Client: The target is a CENP-V/GFA domain-containing protein from Burkholderiales. Its site combines hydrophobic strand residues with neighboring loops that carry polar, charged and aromatic side chains.

Target sequence: MEASSGGCTCGQIQYSIGGPALQLVACHCGMCRRMTGAPFSSYLVVKEAQFDVTAADDSLASYAVTERATRHFCRRCGTPVFNTNPHTYTGLVMLYLGTVQGHETLVPGVAIFCEDKLPWVSLPEAAKPFAAAPRR

Starting minibinder: GNVTVGGLTYTPAEYEVLKEFMQAMADHMEKNVAEADVTEHDFEEVMPLLYPFVYIARQKGETEVADKMYARLKALEAAFEKMMEELEKANQ

Structure prediction before any mutation:
């Protein structure tokens, strides 16, 4: 796996990843659509201990999406960069795929909340689809 | 040898890191379900992160690891269903 760095649109937030991604996900739930303004979201799941983020000019902002989930974004350019949920996803960070350098070669291996998928969106051929619950 | 799933390629050393981490995630979710301290949304988000590891382990030829994880995940689904049933009963 070669996803090793990324950042926001304006460059004020930059990050590095010092280890392998644990998963690459396409999420079709309505909250992911609303949080990003996109028809679905994709994210890399990585270990927080191997994730190092820097932000110029106090540019890293956050928004509590739920009592447990926090979205981290650039306050200057608005780019959503990563999510955390320390209770459910202890020690993990979910990095929005579009912020990852070299993301053009990455394909999600799993698609979740597919029962909420917009009808015109096609699943990646390589992705294992899950309605909400996992398939065998 | 290397394993590739969804554009992610794991060397043998990276596979061992993945295995250890996936087992820890399952441990954590089992605890959360046992304590009824997980939302339905979060459970449905996490389980699809765990199931692909079963396929990865099988591709590595670690059949016993894969079968054990699969059984854990099936038991976890059953435990979650019971948790949800008990919560609904308490709301009546």
């Amino acid at each position: 796996m070669e996803a090793s760095s990324g950042g926001c649109t304006c460059g004020q937030i930059q990050y590095s990843i010092g280890g392998p991604a644990l998963q690459l996900v396409a999420c079709h739930c309505g909250m992911c659509r609303r949080m990003t303004g996109a028809p679905f979201s994709s994210y890399l799941v990585v270990k927080e201990a191997q994730f190092d983020v820097t932000a110029a000019d106090d540019s890293l902002a956050s928004y509590a999406v739920t009592e447990r989930a926090t979205r981290h974004f650039c306050r200057r350019c608005g780019t959503p960069v990563f999510n955390t949920n320390p209770h459910t996803y202890t020690g993990l960070v979910m990095l929005y795929l579009g912020t990852v350098q070299g993301h053009e070669t990455l394909v999600p291996g799993v698609a979740i909340f597919c029962e909420d998928k917009l009808p015109w969106v096609s699943l990646p051929e390589a992705a294992k689809p899950f309605a909400a619950a996992p398939r065998r | 040898g290397n394993v590739t799933v969804g554009g992610l390629t794991y060397t043998p050393a990276e596979y061992e890191v993945l295995k250890e981490f996936m087992q820890a995630m399952a441990d954590h979710m089992e605890k959360n379900v046992a304590e009824a301290d997980v939302t339905e949304h979060d459970f449905e988000e996490v389980m699809p992160l765990l199931y692909p590891f079963v396929y990865i382990a099988r591709q590595k030829g670690e059949t016993e690891v894969a079968d054990k994880m699969y059984a854990r995940l099936k038991a976890l689904e059953a435990a979650f269903e019971k948790m949800m049933e008990e919560l609904e009963k308490a709301n009546q």

How are the variants judged?

Consultant: Every structure is computed, and every outcome comes from comparing predicted interfaces rather than from measurement. Each trial is set against the best variant so far, the working design. I mark target residues as such; all others are the binder's.

Client: What does D42S+M47I+E77L do?

Consultant: D42, in helix 2, hydrogen-bonds to target N85 and T88, while M47 and E77 make no consistent contact. The combination is predicted to be damaging. No reliable bound arrangement emerges, so the cause cannot be traced to one substitution.

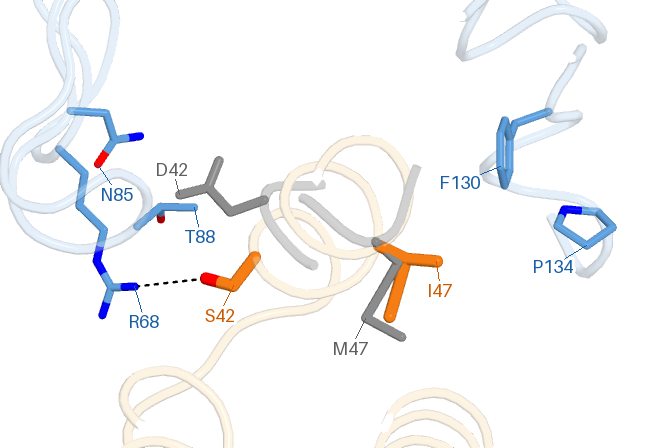
D42S and M47I near target R68, N85, T88 and F130, with old side chains gray, new ones orange and target residues blue. The close-ups each come from a single predicted structure, whose polar contacts are dashed; a bond that most other predictions lack is treated as absent in the text.

Client: And Y10W+N32Y+Y51I?

Consultant: Y10, in strand 2, touches target P20 and bonds to target A21's backbone; N32 grazes target H87 and T88; Y51 rests on target F130. The prediction is about level. Y32 gains a bond to target H87 as H28 loses one, and I51 hardly reaches target F130, so gains may offset losses. The start remains the working design.

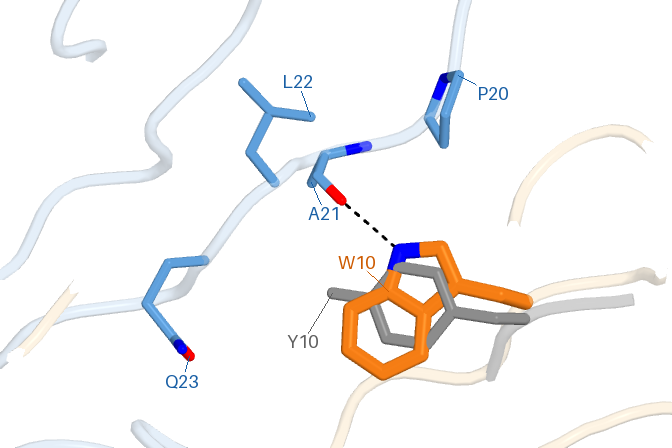
Y10W beside target P20, A21, L22 and Q23.

Client: What about E14A?

Consultant: E14, in helix 1, lies against target P20. Alanine is predicted to be advantageous and joins the working design. It keeps that contact, while G7 and Y10 gain hydrogen bonds to the backbone of target V107 and L22, respectively. A small, uncharged side chain probably settles more easily against the nonpolar proline.

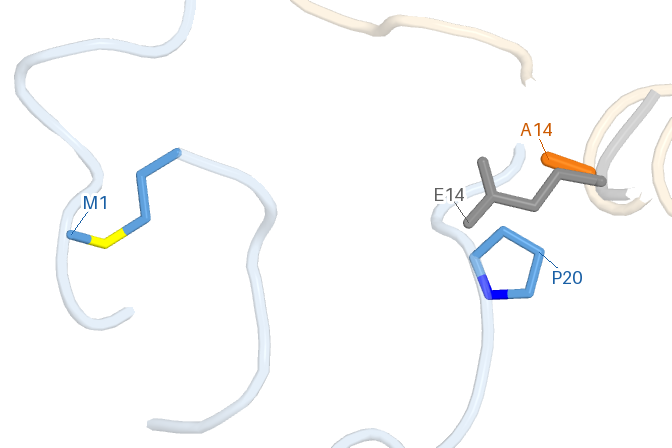
E14A beside target M1 and P20.

Client: How does G6Q+F21V fare?

Consultant: Loop residue G6 only skims the target around V107; F21, in helix 1, contacts target L22, K47 and L92. The pair is predicted to be tolerated but is not kept. Valine retains all those partners, suggesting the ring is dispensable. Q6 reaches target A126 and P129, while G7 and L8 lose contacts.

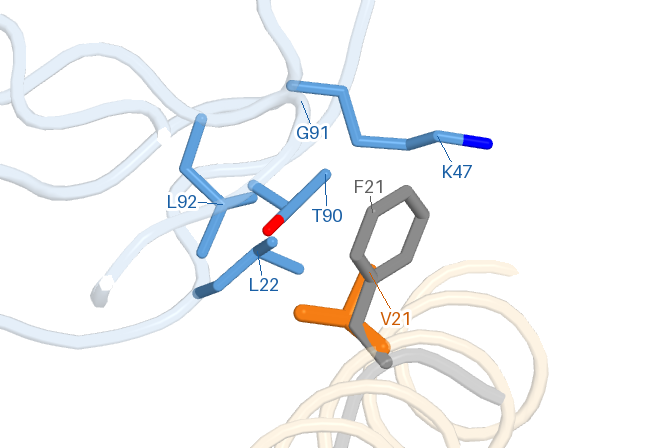
F21V among target L22, K47 and L92.

Client: And G7I+A14V+L49S?

Consultant: G7 pairs with the backbone of target V107, A14 touches target P20, and L49, in helix 2, nestles among target V25, Y89 and V110. This comes out far behind in the prediction. I7 and V14 make nonpolar contacts, but S49 keeps only its backbone bond to target Q23. Uncovering that hydrophobic patch is a plausible cause, though it is not isolated.

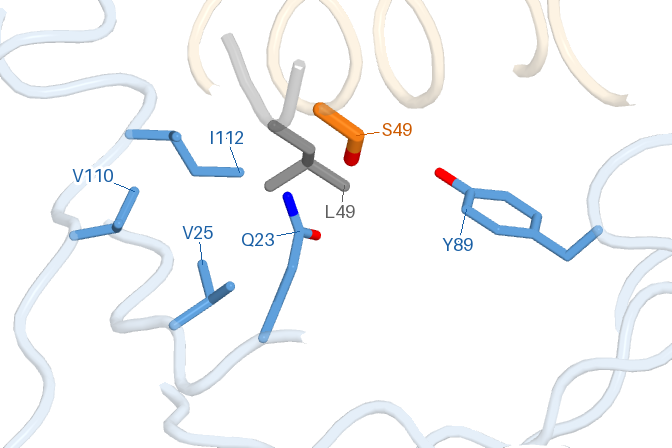
L49S among target Q23, V25, Y89 and V110.

Client: What happens with D42Q+L49W+E88Y?

Consultant: In the working design, D42 forms a salt bridge with target R68, L49 covers that same patch, and E88 has no lasting contact. The set is predicted to be damaging. Q42 hydrogen-bonds to target R68 and T88; W49 contacts target V25, V45 and Y89 but loses the backbone bond. Lost charge or added bulk could be responsible.

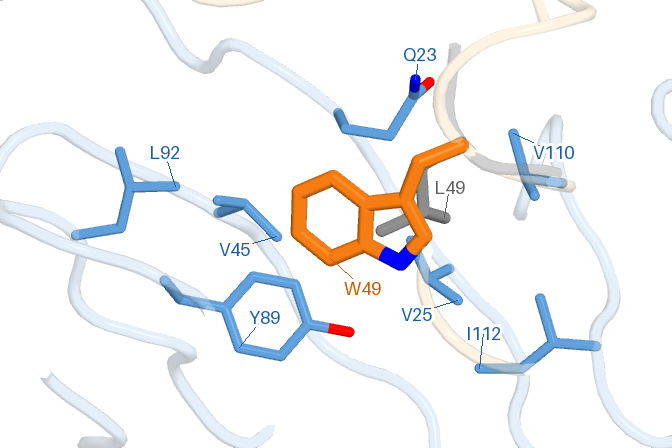
L49W among target Q23, V25, V45 and Y89.

Client: And A14I+V17K+D42W?

Consultant: A14 and V17 touch target P20, V17 also meets target K47, and D42 pairs with target R68. The prediction puts this far behind, without a dependable placement of the binder. Lysine near lysine and crowding by larger residues are possibilities, but there are no contacts to judge by.

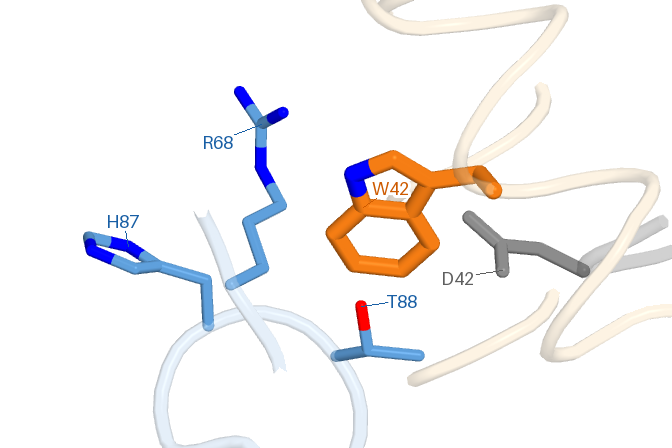
D42W near target R68, H87 and T88.

Client: What does D42Q do alone?

Consultant: It replaces the aspartate paired with target R68 and is predicted to be tolerated, though not adopted. Hydrogen bonds to target R68 and T88 apparently compensate for the salt bridge. That points to L49W or E88Y in the earlier combination, more plausibly L49W, which sits in the interface.

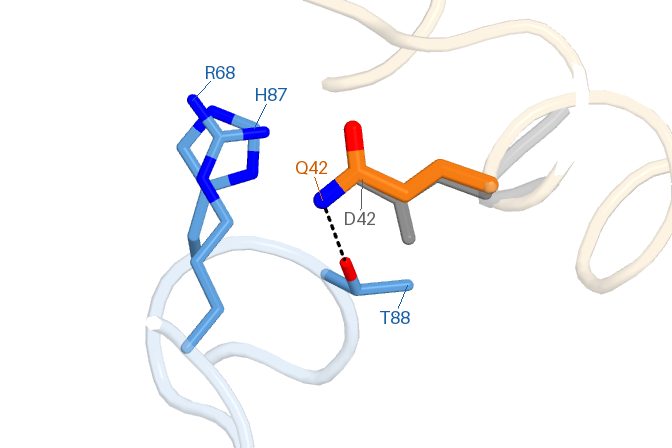
D42Q beside target R68, H87 and T88.

Client: How about A14M+V17W?

Consultant: Both helix 1 residues rest on target P20, and V17 on target K47 too. The pair is predicted to be severely damaging. M14 still touches the proline and W17 meets target L22 and K47, but G7 and L8 lose contacts. The combined bulk may push this end of the binder out of position.

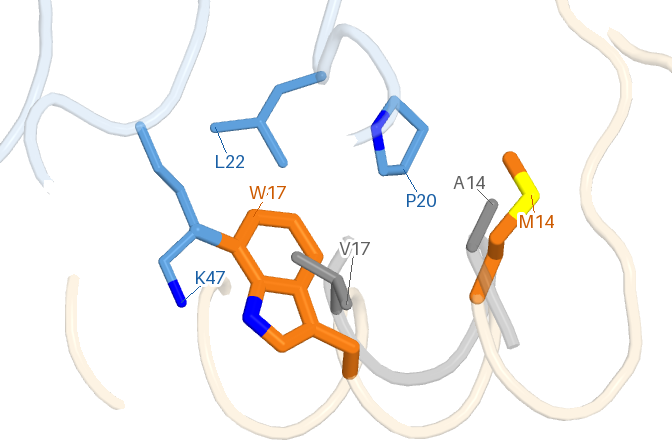
V17W and A14M against target P20, L22 and K47.

Client: And D37S?

Consultant: D37, in the loop before helix 2, makes a salt bridge with target R68 and a hydrogen bond to target H87. Serine comes out behind in the prediction. It bonds to both through its backbone, which probably cannot make up for the missing carboxylate.

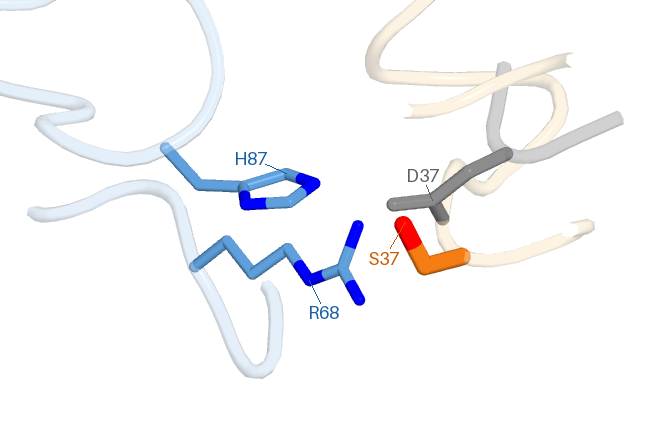
D37S beside target R68 and H87.

Client: What about G6M?

Consultant: G6 lightly brushes target V107, P108, G109 and A126. Methionine is predicted to be damaging. It gains a backbone bond to target G109 and touches target K128, while G7 loses its bond to target V107 and Y55 leaves target F130. The new contacts may not repay that rearrangement.

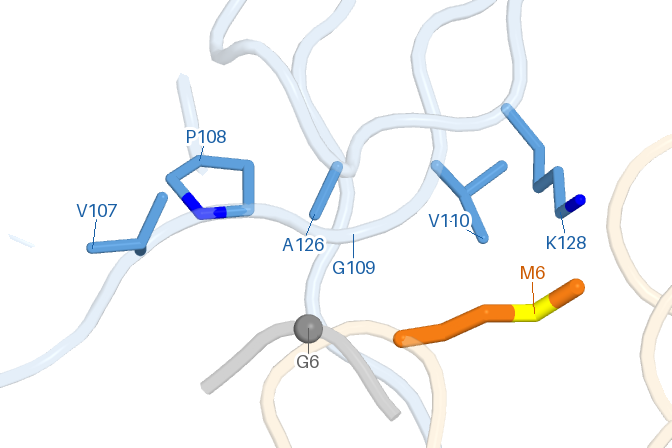
G6M near target V107, G109 and K128.

Client: And next door, G7T?

Consultant: G7 contributes its backbone bond to target V107. Threonine leaves the prediction essentially unchanged and is not carried forward. It preserves that bond, adds another to the same residue and touches target L106. There seems to be room here, but extra contacts bring no evident gain.

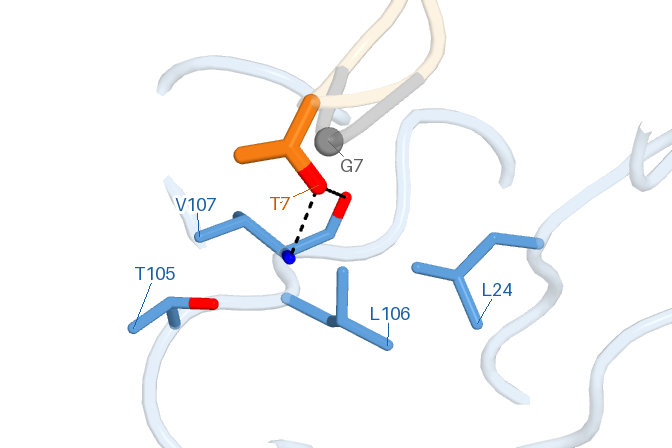
G7T beside target L106 and V107.

Client: How does G6V compare?

Consultant: Again the glycine makes only glancing contact. Valine falls behind in the prediction. It scarcely reaches the target, G7 loses its backbone bond, and L8 leaves target A21. A branched side chain may restrict a loop shape that glycine adopts easily.

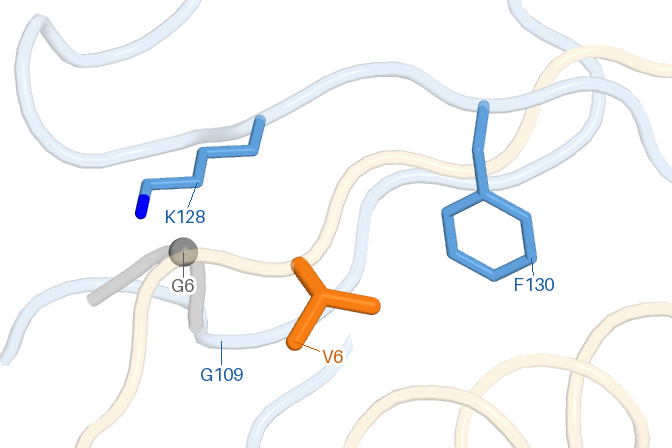
G6V near target G109, K128 and F130, with the old binder laid onto the new pose.

Client: What of Y55R+E88Q?

Consultant: Y55, in helix 2, leans on target F130; E88, in helix 3, has no stable partner on the target. This is predicted to be strongly damaging. R55 brings positive charge close to target K128, while Q88 remains uninvolved. Repulsion and lost aromatic packing are likely reasons, although the substitutions are not separated.

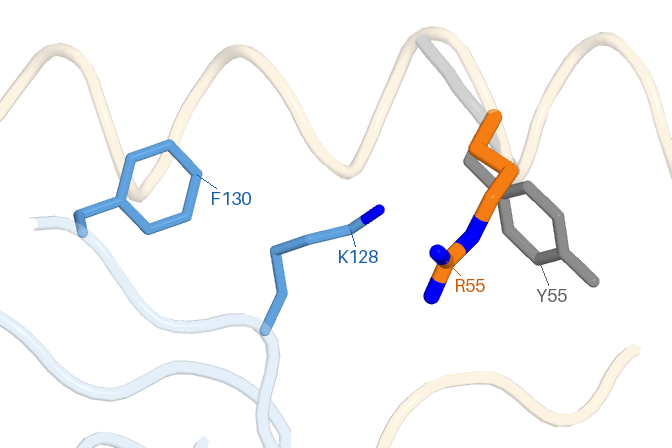
Y55R beside target K128 and F130.

Client: And E44M?

Consultant: E44, in helix 2, lies against target F113. Methionine comes out behind in the prediction. It keeps that contact and adds target A132, while packing around target F130 shifts. These contacts do not clearly explain the loss.

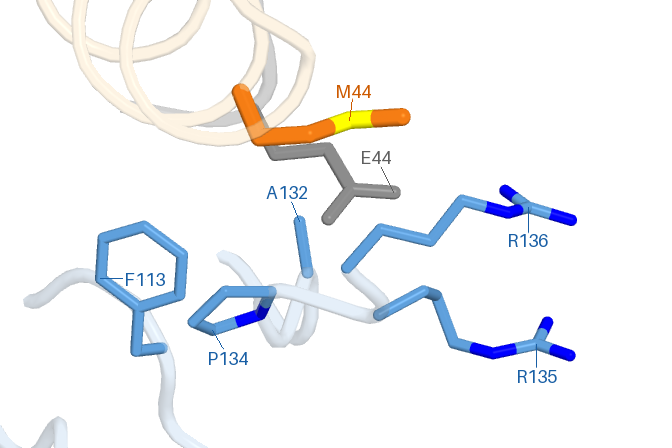
E44M near target F113 and A132.

Client: What does F21V+P52H give?

Consultant: F21 contacts target L22, K47 and L92; P52, in helix 2, contacts target V110 and F130. The pair comes out far ahead in the prediction and enters the working design. V21 keeps its partners, and H52 meets target Q23, G109 and V110. Replacing proline may relax the helix and extend its reach. Still, P52H cannot take sole credit, because G6Q could have masked a benefit of F21V earlier.

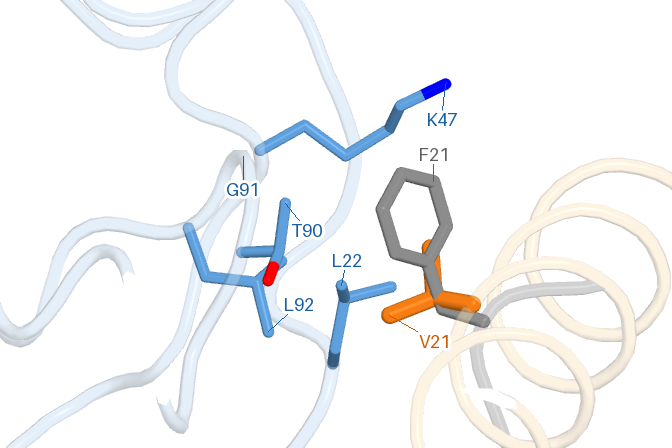
F21V against target L22, K47 and L92.

Client: And H28N+D42E+E44H?

Consultant: H28, in helix 1, now touches target T90, D42 bonds to target N85 and T88, and E44 contacts target F113 and A132. Together the substitutions are predicted to be advantageous, and all are kept. N28 bonds to target H87's backbone, E42 forms a salt bridge with target R68, and H44 retains the old contacts. Glutamate's longer reach may help, but its share is unknown.

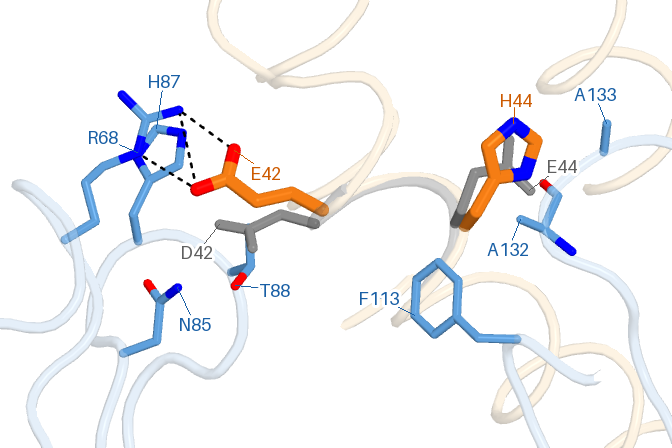
D42E and E44H near target R68, T88, F113 and A132.

Client: How about N32T+E45V?

Consultant: N32, in helix 1, hydrogen-bonds to target H87; E45, in helix 2, lies against target Y89 and F113. The result is about even in the prediction, so the working design stands. T32 still touches target H87, and V45 target F113. New hydrogen bonds from D37 and E42 may balance the losses.

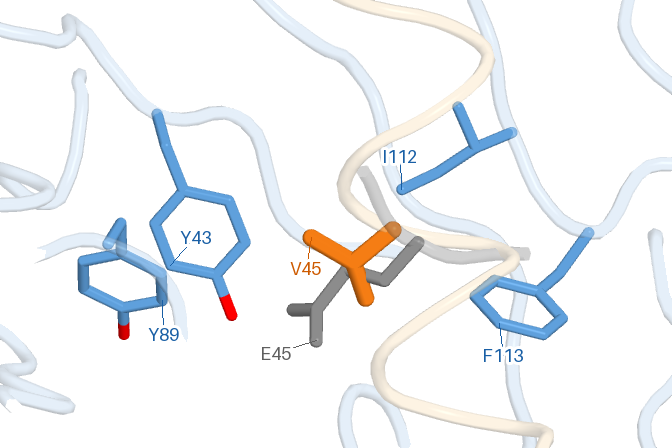
E45V among target Y43, Y89, I112 and F113.

Client: And E45A?

Consultant: This trims the glutamate touching target Y89 and F113. It is predicted to be tolerated, but is not retained. Alanine still meets target F113, suggesting that neither charge nor length is essential here.

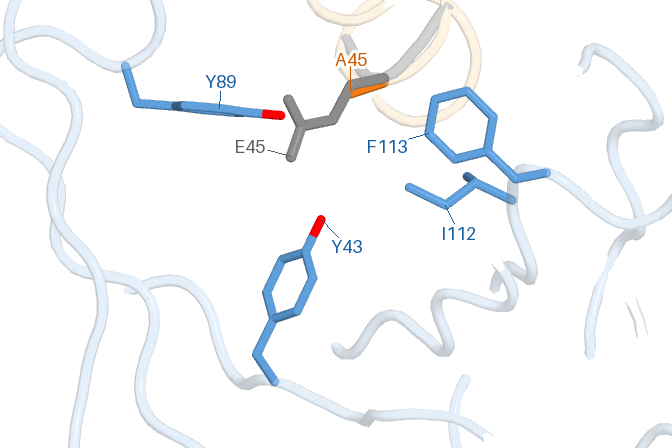
E45A among target Y43, Y89, I112 and F113.

Client: Which design ranks highest overall?

Consultant: The one carrying E14A+F21V+H28N+D42E+E44H+P52H, which comes out far ahead of the start in the prediction and has a confidently modelled interface.

Its sequence: GNVTVGGLTYTPAAYEVLKEVMQAMADNMEKNVAEADVTEHEFHEVMPLLYHFVYIARQKGETEVADKMYARLKALEAAFEKMMEELEKANQ

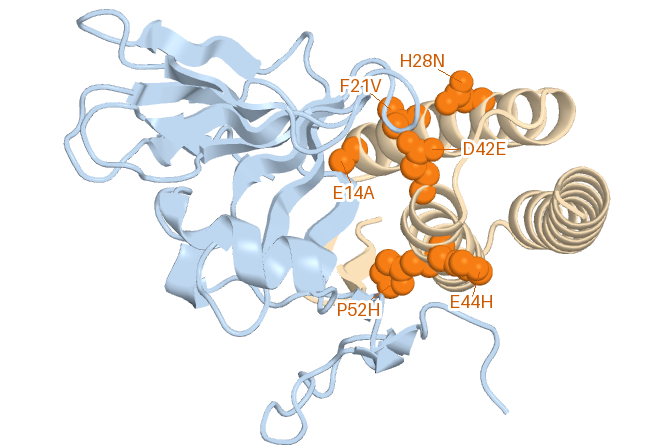
The whole final complex, with the target pale blue, the binder pale orange and side chains that differ from the start as orange spheres.

Client: So what does this target want from a binder?

Consultant: The predictions favor compact nonpolar side chains at A14, V17 and V21 over the patch formed by target P20, L22 and L92, with L8, Y10 and L18 alongside. In helix 2, they favor leucine at 49 against target Q23 and V25, histidine at 52 when paired with V21, and an aromatic residue at 55. Around target R68 and H87 they favor acidic and polar partners: D37 most clearly, with E42, N28 and N32. H41 and H44 cover target F113, while position 45 accepts smaller residues.

They disfavor methionine or valine in place of G6, serine at 37 and methionine at 44. Combined substitutions also suggest avoiding bulk at 14 and 17, serine or tryptophan at 49, and positive charge at 55 beside target K128.